# Substitutions in a minibinder against integration host factor subunit alpha

The target is bacterial integration host factor subunit alpha.

Target sequence: MTKADLVNDLYERLGYSKRECANIVDSLFDIIKEALSKGENVKISGFGNFVVREKKERKGRNPKTGEEILISGRRVLSFKLSQVFKEAMNKR

Starting binder: QIIDLAEIARKVIERNGLPPEDAAEIARIVLKAFKSALEGLNGDVTVEEDIDGDDFDIEEFFEALAAYASSKNGRRITFSIKIPSQ

Here is the predicted structure of the unmutated complex.
Amino acid sequence: MTKADLVNDLYERLGYSKRECANIVDSLFDIIKEALSKGENVKISGFGNFVVREKKERKGRNPKTGEEILISGRRVLSFKLSQVFKEAMNKR
Amino acid sequence: QIIDLAEIARKVIERNGLPPEDAAEIARIVLKAFKSALEGLNGDVTVEEDIDGDDFDIEEFFEALAAYASSKNGRRITFSIKIPSQ
């Protein structure tokens, strides 16, 4: 699925122009990005969860030199399918 | 703190000056498209992407996940998606 596919889906069901549907899709992804950047999880019932996780600073090792290094803390995005959606797909 | 698709649709309405009564239909269309995009996934999928970087792009994240779904038939998947900076 591409961004253009979603624009076409909206266009075929709503009375908006292609440009308006493109703006809708842009806004959709911007809102999700903004929420995740603030540390909010995005839960789409029946589909899945976009979950922000924190990884703490820790010690690591440079694989080429063997030297101990600090791996900085960061936040990461994890996506998990909902159980309902997984069950629907697995029954096929 | 959780945001759901209904809230996202309401924000889309607000940002684009659209009729509020269209929010539910937008949410339904988006949900159906998202489900269709990931129908090829089975089992647990863990995808990690650094969101503190200035080049994080949720659209590219989702497209990469969808492309992976269309090309695979494994049980359990763990991978990292790195979104290139511009």

All structures and binding changes here were computed, not measured in the lab.

## I2V/F61Y

Binder Ile2 grazed target Asn41 and Lys43, while Phe61 in helix 3 rested on target Phe50, Leu77 and Phe79. Computationally, the variant bound comparably to the starting design, which remained the baseline. Val2 stayed peripheral, and Tyr61 kept all three partners, adding a hydrogen bond to the Phe79 backbone without evident benefit.

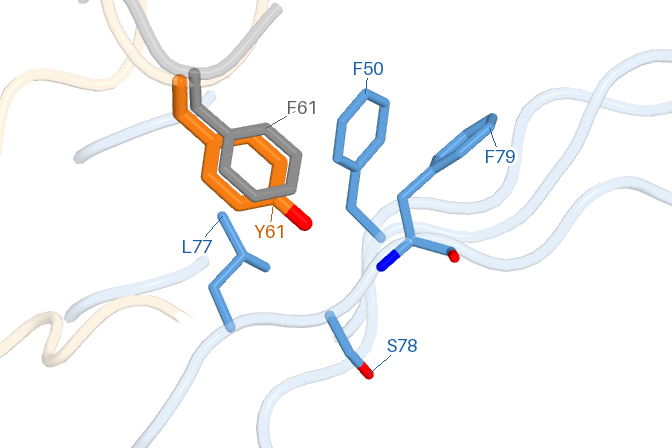
F61Y beside target Phe50, Leu77 and Phe79, with the old side chain gray, the new one orange and target residues blue. These views use one predicted model apiece and draw its polar contacts as dashes; only those that persist from model to model count as bonds in the text.

## D22N/F62Y

Asp22 in binder helix 2 hydrogen-bonded to target Tyr16, and Phe62 in helix 3 touched target Met1 and Phe47. With D22N/F62Y, predicted binding came out weaker than for the baseline. Asn22 kept its bond, but Tyr62 traded Phe47 for target Phe29. A hydroxyl may suit this greasy patch poorly, though the lost charge could also matter.

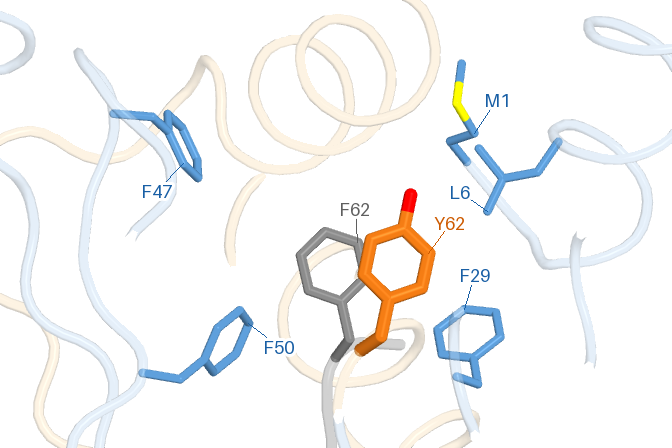
F62Y among target Met1, Phe29 and Phe47.

## E25Q/E49D

Binder Glu25 in helix 2 lay against target Leu14, and Glu49 in strand 1 paired backbones with target Leu77. E25Q/E49D rendered the modelled binder neither more nor less potent. Both contacts survived, and Gln25 bonded to the backbone of target Arg13, perhaps offsetting a lost salt bridge between binder Glu48 and target Lys55.

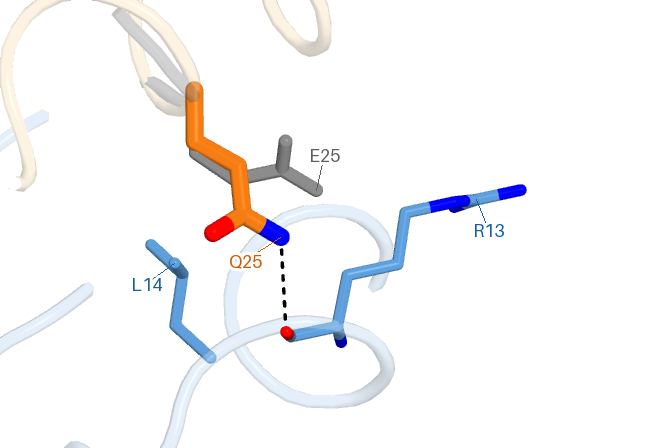
E25Q next to target Arg13 and Leu14.

## Q1G/L38F

The binder's Gln1 shared a backbone hydrogen bond with target Asn41, while Leu38 in helix 2 met target Phe47, Phe79 and Phe85. Carrying Q1G/L38F, the binder was essentially unchanged in predicted binding. Gly1 preserved the bond, which needs no side chain. Phe38 held Phe47 and Phe79 but lost Phe85, so its bulk apparently bought nothing.

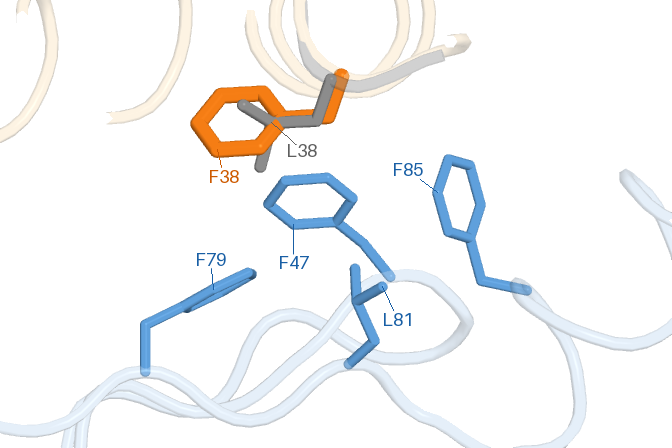
L38F among target Phe47, Phe79, Leu81 and Phe85.

## I2G/A66F

Binder Ile2 only brushed target Asn41 and Lys43, and Ala66 in helix 3 scarcely reached target Met1. Computationally, this variant bound about as well as the baseline. Gly2 remained marginal. Phe66 settled against Met1, but binder Phe62 lost that residue and target Phe47, suggesting that one ring merely displaced another.

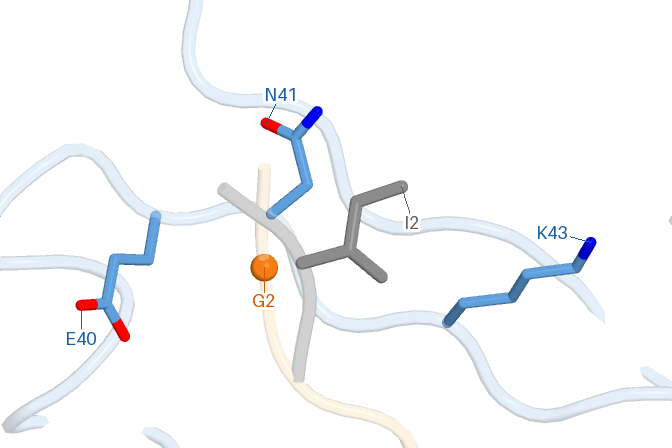
I2G near target Glu40, Asn41 and Lys43.

## I3K/I58M/E59R

Binder Ile3 touched target Val42 and paired backbones with Asn41 and Lys43. In helix 3, Ile58 contacted target Phe29, Ile32, Lys33 and Phe50, and Glu59 formed a salt bridge with target Lys3. With I3K/I58M/E59R, predicted binding came out stronger, and this variant became the baseline.

The binder's new Lys3 largely let go, while its Ile2 and Asp4 took over backbone pairing with target Lys43. Flexible Met58 exchanged target Phe29 for Leu77. Arg59 bridged to target Asp26 despite sitting near the positive target Lys3. Either the shifted pairing or the refitted helix could explain the gain.

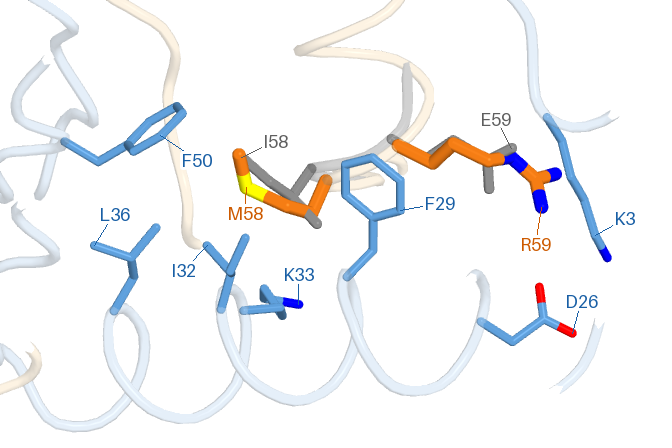
I58M and E59R with target Lys3, Asp26, Phe29, Ile32, Lys33 and Phe50.

## V47I/I51T

Binder Val47 in strand 1 skimmed target Leu77 to Phe79. Loop residue Ile51 nestled against target Lys33, Leu36, Arg75 and Leu77, with a backbone bond to Arg75. V47I/I51T rendered the binder less potent in the prediction. Ile47 gained a backbone bond to target Phe79, but Thr51 held no lasting contact, probably being too small and polar for this site.

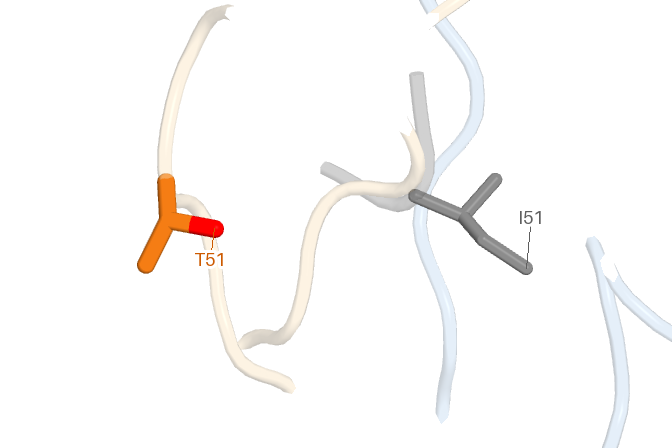
I51T, with the old binder overlaid on the new pose and no target residue near enough to draw.

## F34L/K35E/L41V

Phe34 in binder helix 2 sat among target Met1, Leu28, Phe29, Ile44 and Phe47. Neighboring Lys35 touched target Phe85, and loop residue Leu41 touched target Leu81. Carrying F34L/K35E/L41V, the binder was severely impaired in predicted binding. Glu35 and Val41 kept their partners, whereas Leu34 retained only Phe47. An underfilled hydrophobic pocket seems the likeliest cause, although the charge reversal and shorter valine may have contributed.

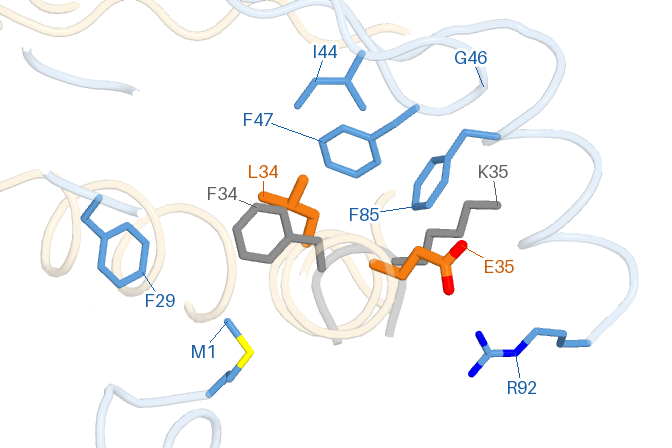
F34L and K35E with target Met1, Phe29, Ile44, Phe47 and Phe85.

## E49F/I51V

Binder Glu49 and Ile51 made backbone bonds to target Leu77 and Arg75, respectively, with Ile51 also reaching target Lys33 and Leu36. Computationally, the variant bound very unfavorably compared with the baseline. Both bonds persisted and Phe49 leaned on Leu77, but Val51 touched only the target strand, and binder Met58 lost Lys33 and Leu77. Isoleucine's extra carbon may help span the gap between the target's strand and helix.

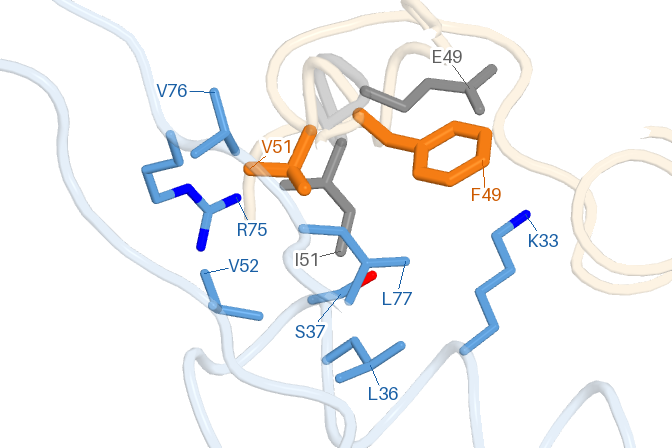
E49F and I51V with target Lys33, Leu36, Arg75, Val76 and Leu77.

## A33M/K35V

In binder helix 2, Ala33 lay at the fringe of target Met1, Leu6 and Asp9, and Lys35 rested on target Phe85. With A33M/K35V, computed binding came out far weaker. Met33 reached Leu6 and Val35 added target Phe47, while binder Phe34 lost Met1. The new side chains may have disturbed Phe34, but the contacts hardly explain so large a drop.

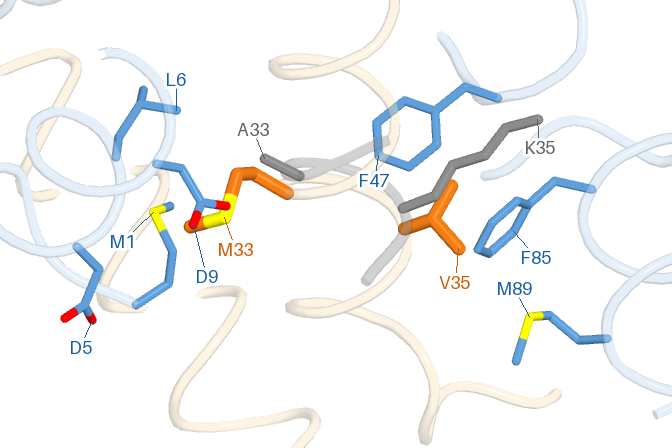
A33M and K35V with target Met1, Leu6, Phe47 and Phe85.

## D22Y/E48L

Binder Asp22 hydrogen-bonded to target Tyr16, while Glu48 in strand 1 bridged to target Lys55 and touched Val76. D22Y/E48L rendered the modelled binder much less potent. Tyr22 lay against target Leu14 and Tyr16 without the hydrogen bond, Leu48 disengaged, and the binder shifted on the target. The two acidic residues may have helped to set its position.

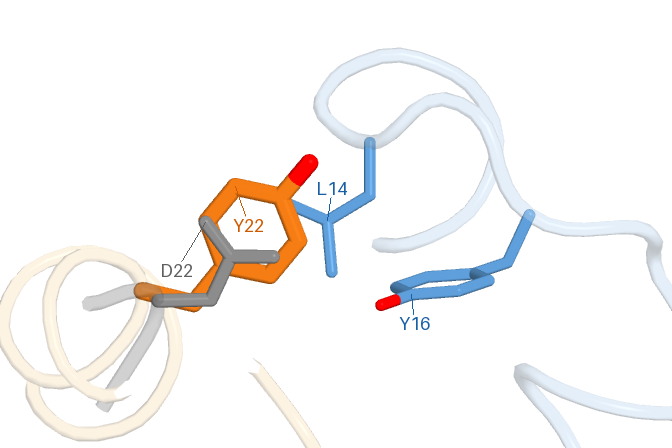
D22Y beside target Leu14 and Tyr16.

## R15F/K35L

Arg15 in binder helix 1 lay across target Ile31 and paired with Glu34, while binder Lys35 contacted target Phe85. Carrying R15F/K35L, the binder was greatly impaired in computed binding. Phe15 touched only target Ser27, Leu35 found no stable partner, and the binding pose moved. A ring cannot replace arginine's charge pairing, which plausibly explains part of the loss.

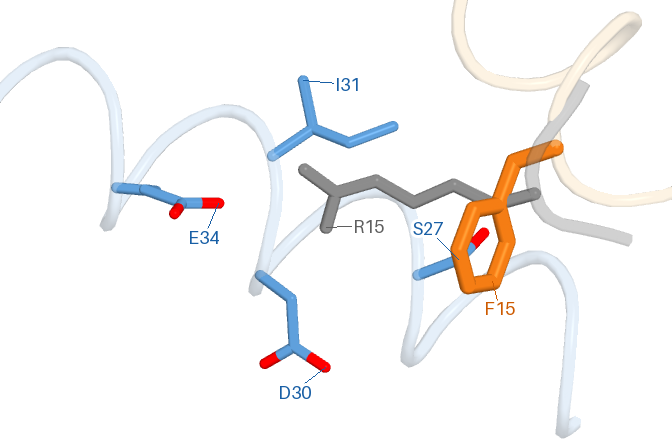
R15F near target Ser27, Ile31 and Glu34.

## K35H/L41F

Binder Lys35 and Leu41 contacted target Phe85 and Leu81, respectively. Computationally, the variant bound less favorably than the baseline. Both contacts remained, and His35 added target Phe47 and a hydrogen bond to the Gly46 backbone. However, binder Met58 lost target Lys33 and binder Phe61 lost target Phe79, so the local gains may have cost packing elsewhere.

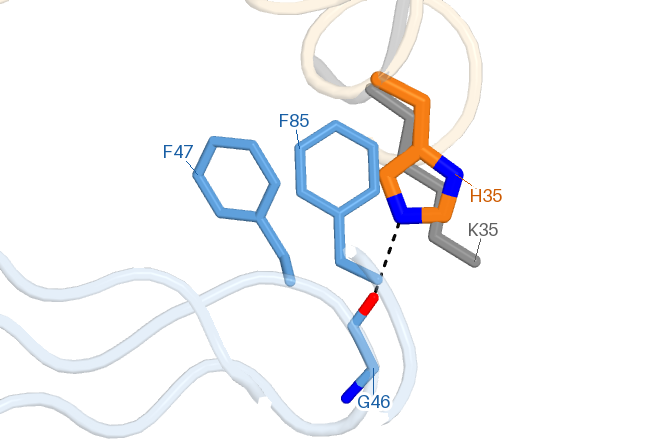
K35H with target Gly46, Phe47 and Phe85.

## Q1S/V12I

Binder Gln1 touched target Asn41, and Val12 in helix 1 faced target Ile24, Ser27, Leu28 and Ile31. With Q1S/V12I, predicted binding came out stronger, and both substitutions joined the baseline. Ser1 made only glancing contact, and Ile12 kept all of valine's partners except Ile31. Isoleucine may fill this mostly hydrophobic surface more snugly, but no new contact explains the gain, and neither substitution was tested alone.

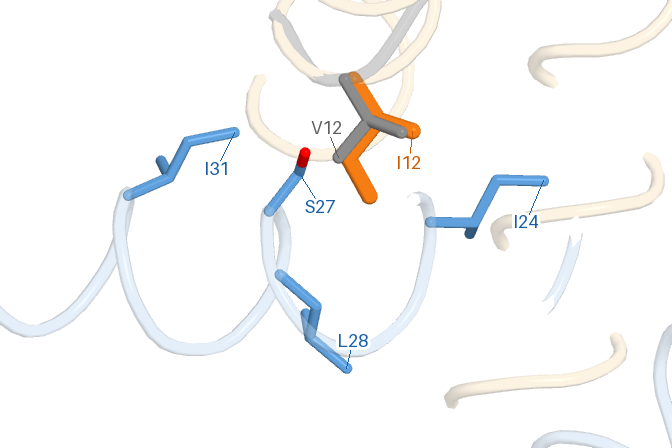
V12I against target Ile24, Ser27, Leu28 and Ile31.

## F34L/F62W/A66G

Binder Phe34 and Phe62 shared target Met1, Phe29 and Phe47, with Phe34 also reaching target Leu28 and Ile44. Binder Ala66 had no consistent partner. F34L/F62W/A66G rendered the binder far less potent in the prediction. Trp62 kept its contacts and Gly66 made none, while Leu34 again held only Phe47. The repeat points toward a need for the Phe34 ring, although tryptophan could crowd the site and glycine could loosen helix 3.

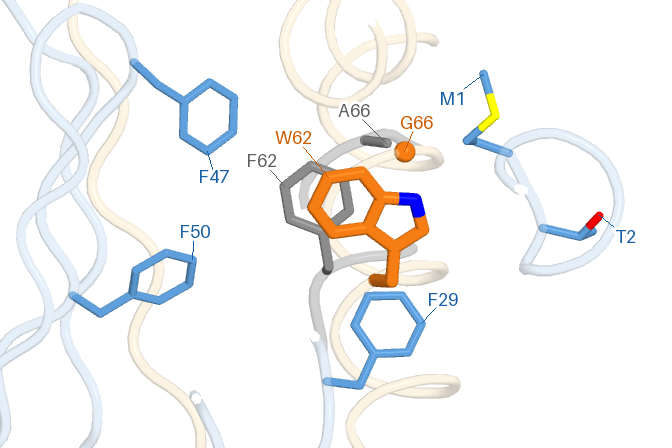
F62W and A66G with target Met1, Phe29 and Phe47.

## A33R/N42R

Binder Ala33 was just within reach of target Met1, Leu6 and Asp9, as loop residue Asn42 was of target Asn90. Carrying A33R/N42R, the binder was about unchanged in predicted binding. Arg42 made no lasting contact, while Arg33 lay along target Met1, Asp5 and Leu6 and formed a salt bridge with Asp9. Binder Phe34 lost Met1, possibly cancelling that benefit.

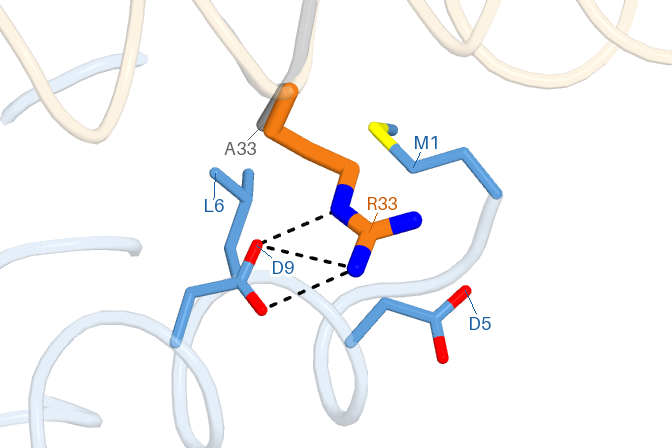
A33R beside target Met1, Asp5, Leu6 and Asp9.

## L38F/F79I

Binder Leu38 met target Phe47, Phe79 and Phe85, whereas the binder's own Phe79 lay in a loop off the interface. Computationally, the variant bound unfavorably compared with the baseline. Phe38 kept those partners and added target Leu81, and Ile79 stayed unengaged, so the contacts do not explain the decline. Since L38F was tolerated alongside Q1G, the changed baseline or an effect of F79I on the binder's fold may be responsible.

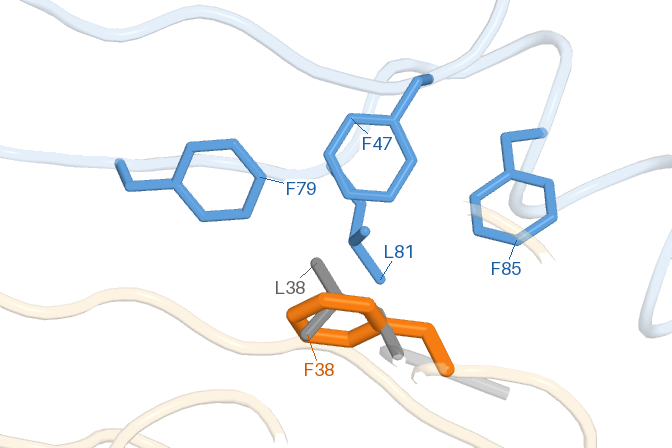
L38F surrounded by target Phe47, Phe79, Leu81 and Phe85.

## The resulting design and what the target wants

The best design carried Q1S/I3K/V12I/I58M/E59R. It was predicted to bind far better than the starting binder, with a confidently modelled interface.

Final sequence: SIKDLAEIARKIIERNGLPPEDAAEIARIVLKAFKSALEGLNGDVTVEEDIDGDDFDMREFFEALAAYASSKNGRRITFSIKIPSQ

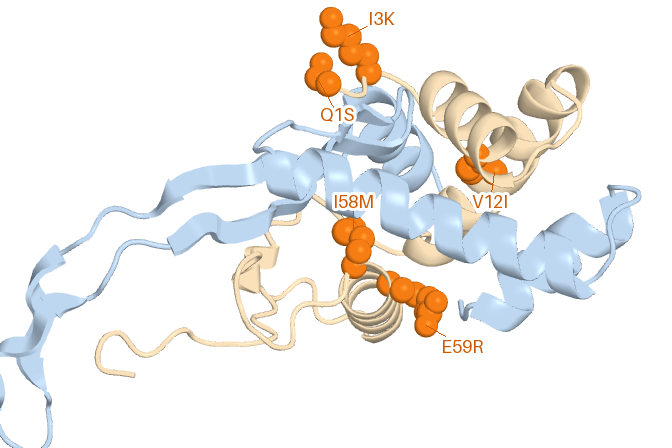
The final complex, with the target pale blue, the binder pale orange and side chains that differ from the start as orange spheres.

The predictions favor a broad, closely fitted hydrophobic face. At its center, binder Phe34 and Phe62 cover target Met1, Phe29 and Phe47, with binder Leu38 and an aromatic residue at 61 alongside. Isoleucine appears to suit binder position 12, against target Ile24 and Leu28, and position 51, between target Leu36 and Arg75. Binder Met58 and Arg59 were favored as a group with I3K.

Around that core, the predictions favor backbone pairing with target Lys43, Arg75 and Leu77. They also favor keeping binder Arg15 for target Glu34, Asp22 for target Tyr16 and Glu48 for target Lys55. Binder Lys35 is probably worth retaining, since every variant that replaced it fared worse.

Substitutions always came in groups, so individual blame is uncertain. Still, the predictions argue against shrinking binder Phe34 or Ile51, enlarging Phe62, or swapping these charged edge residues for hydrophobic ones. Extra bulk at positions 33, 38 or 66 brought no predicted benefit, even when it created new contacts.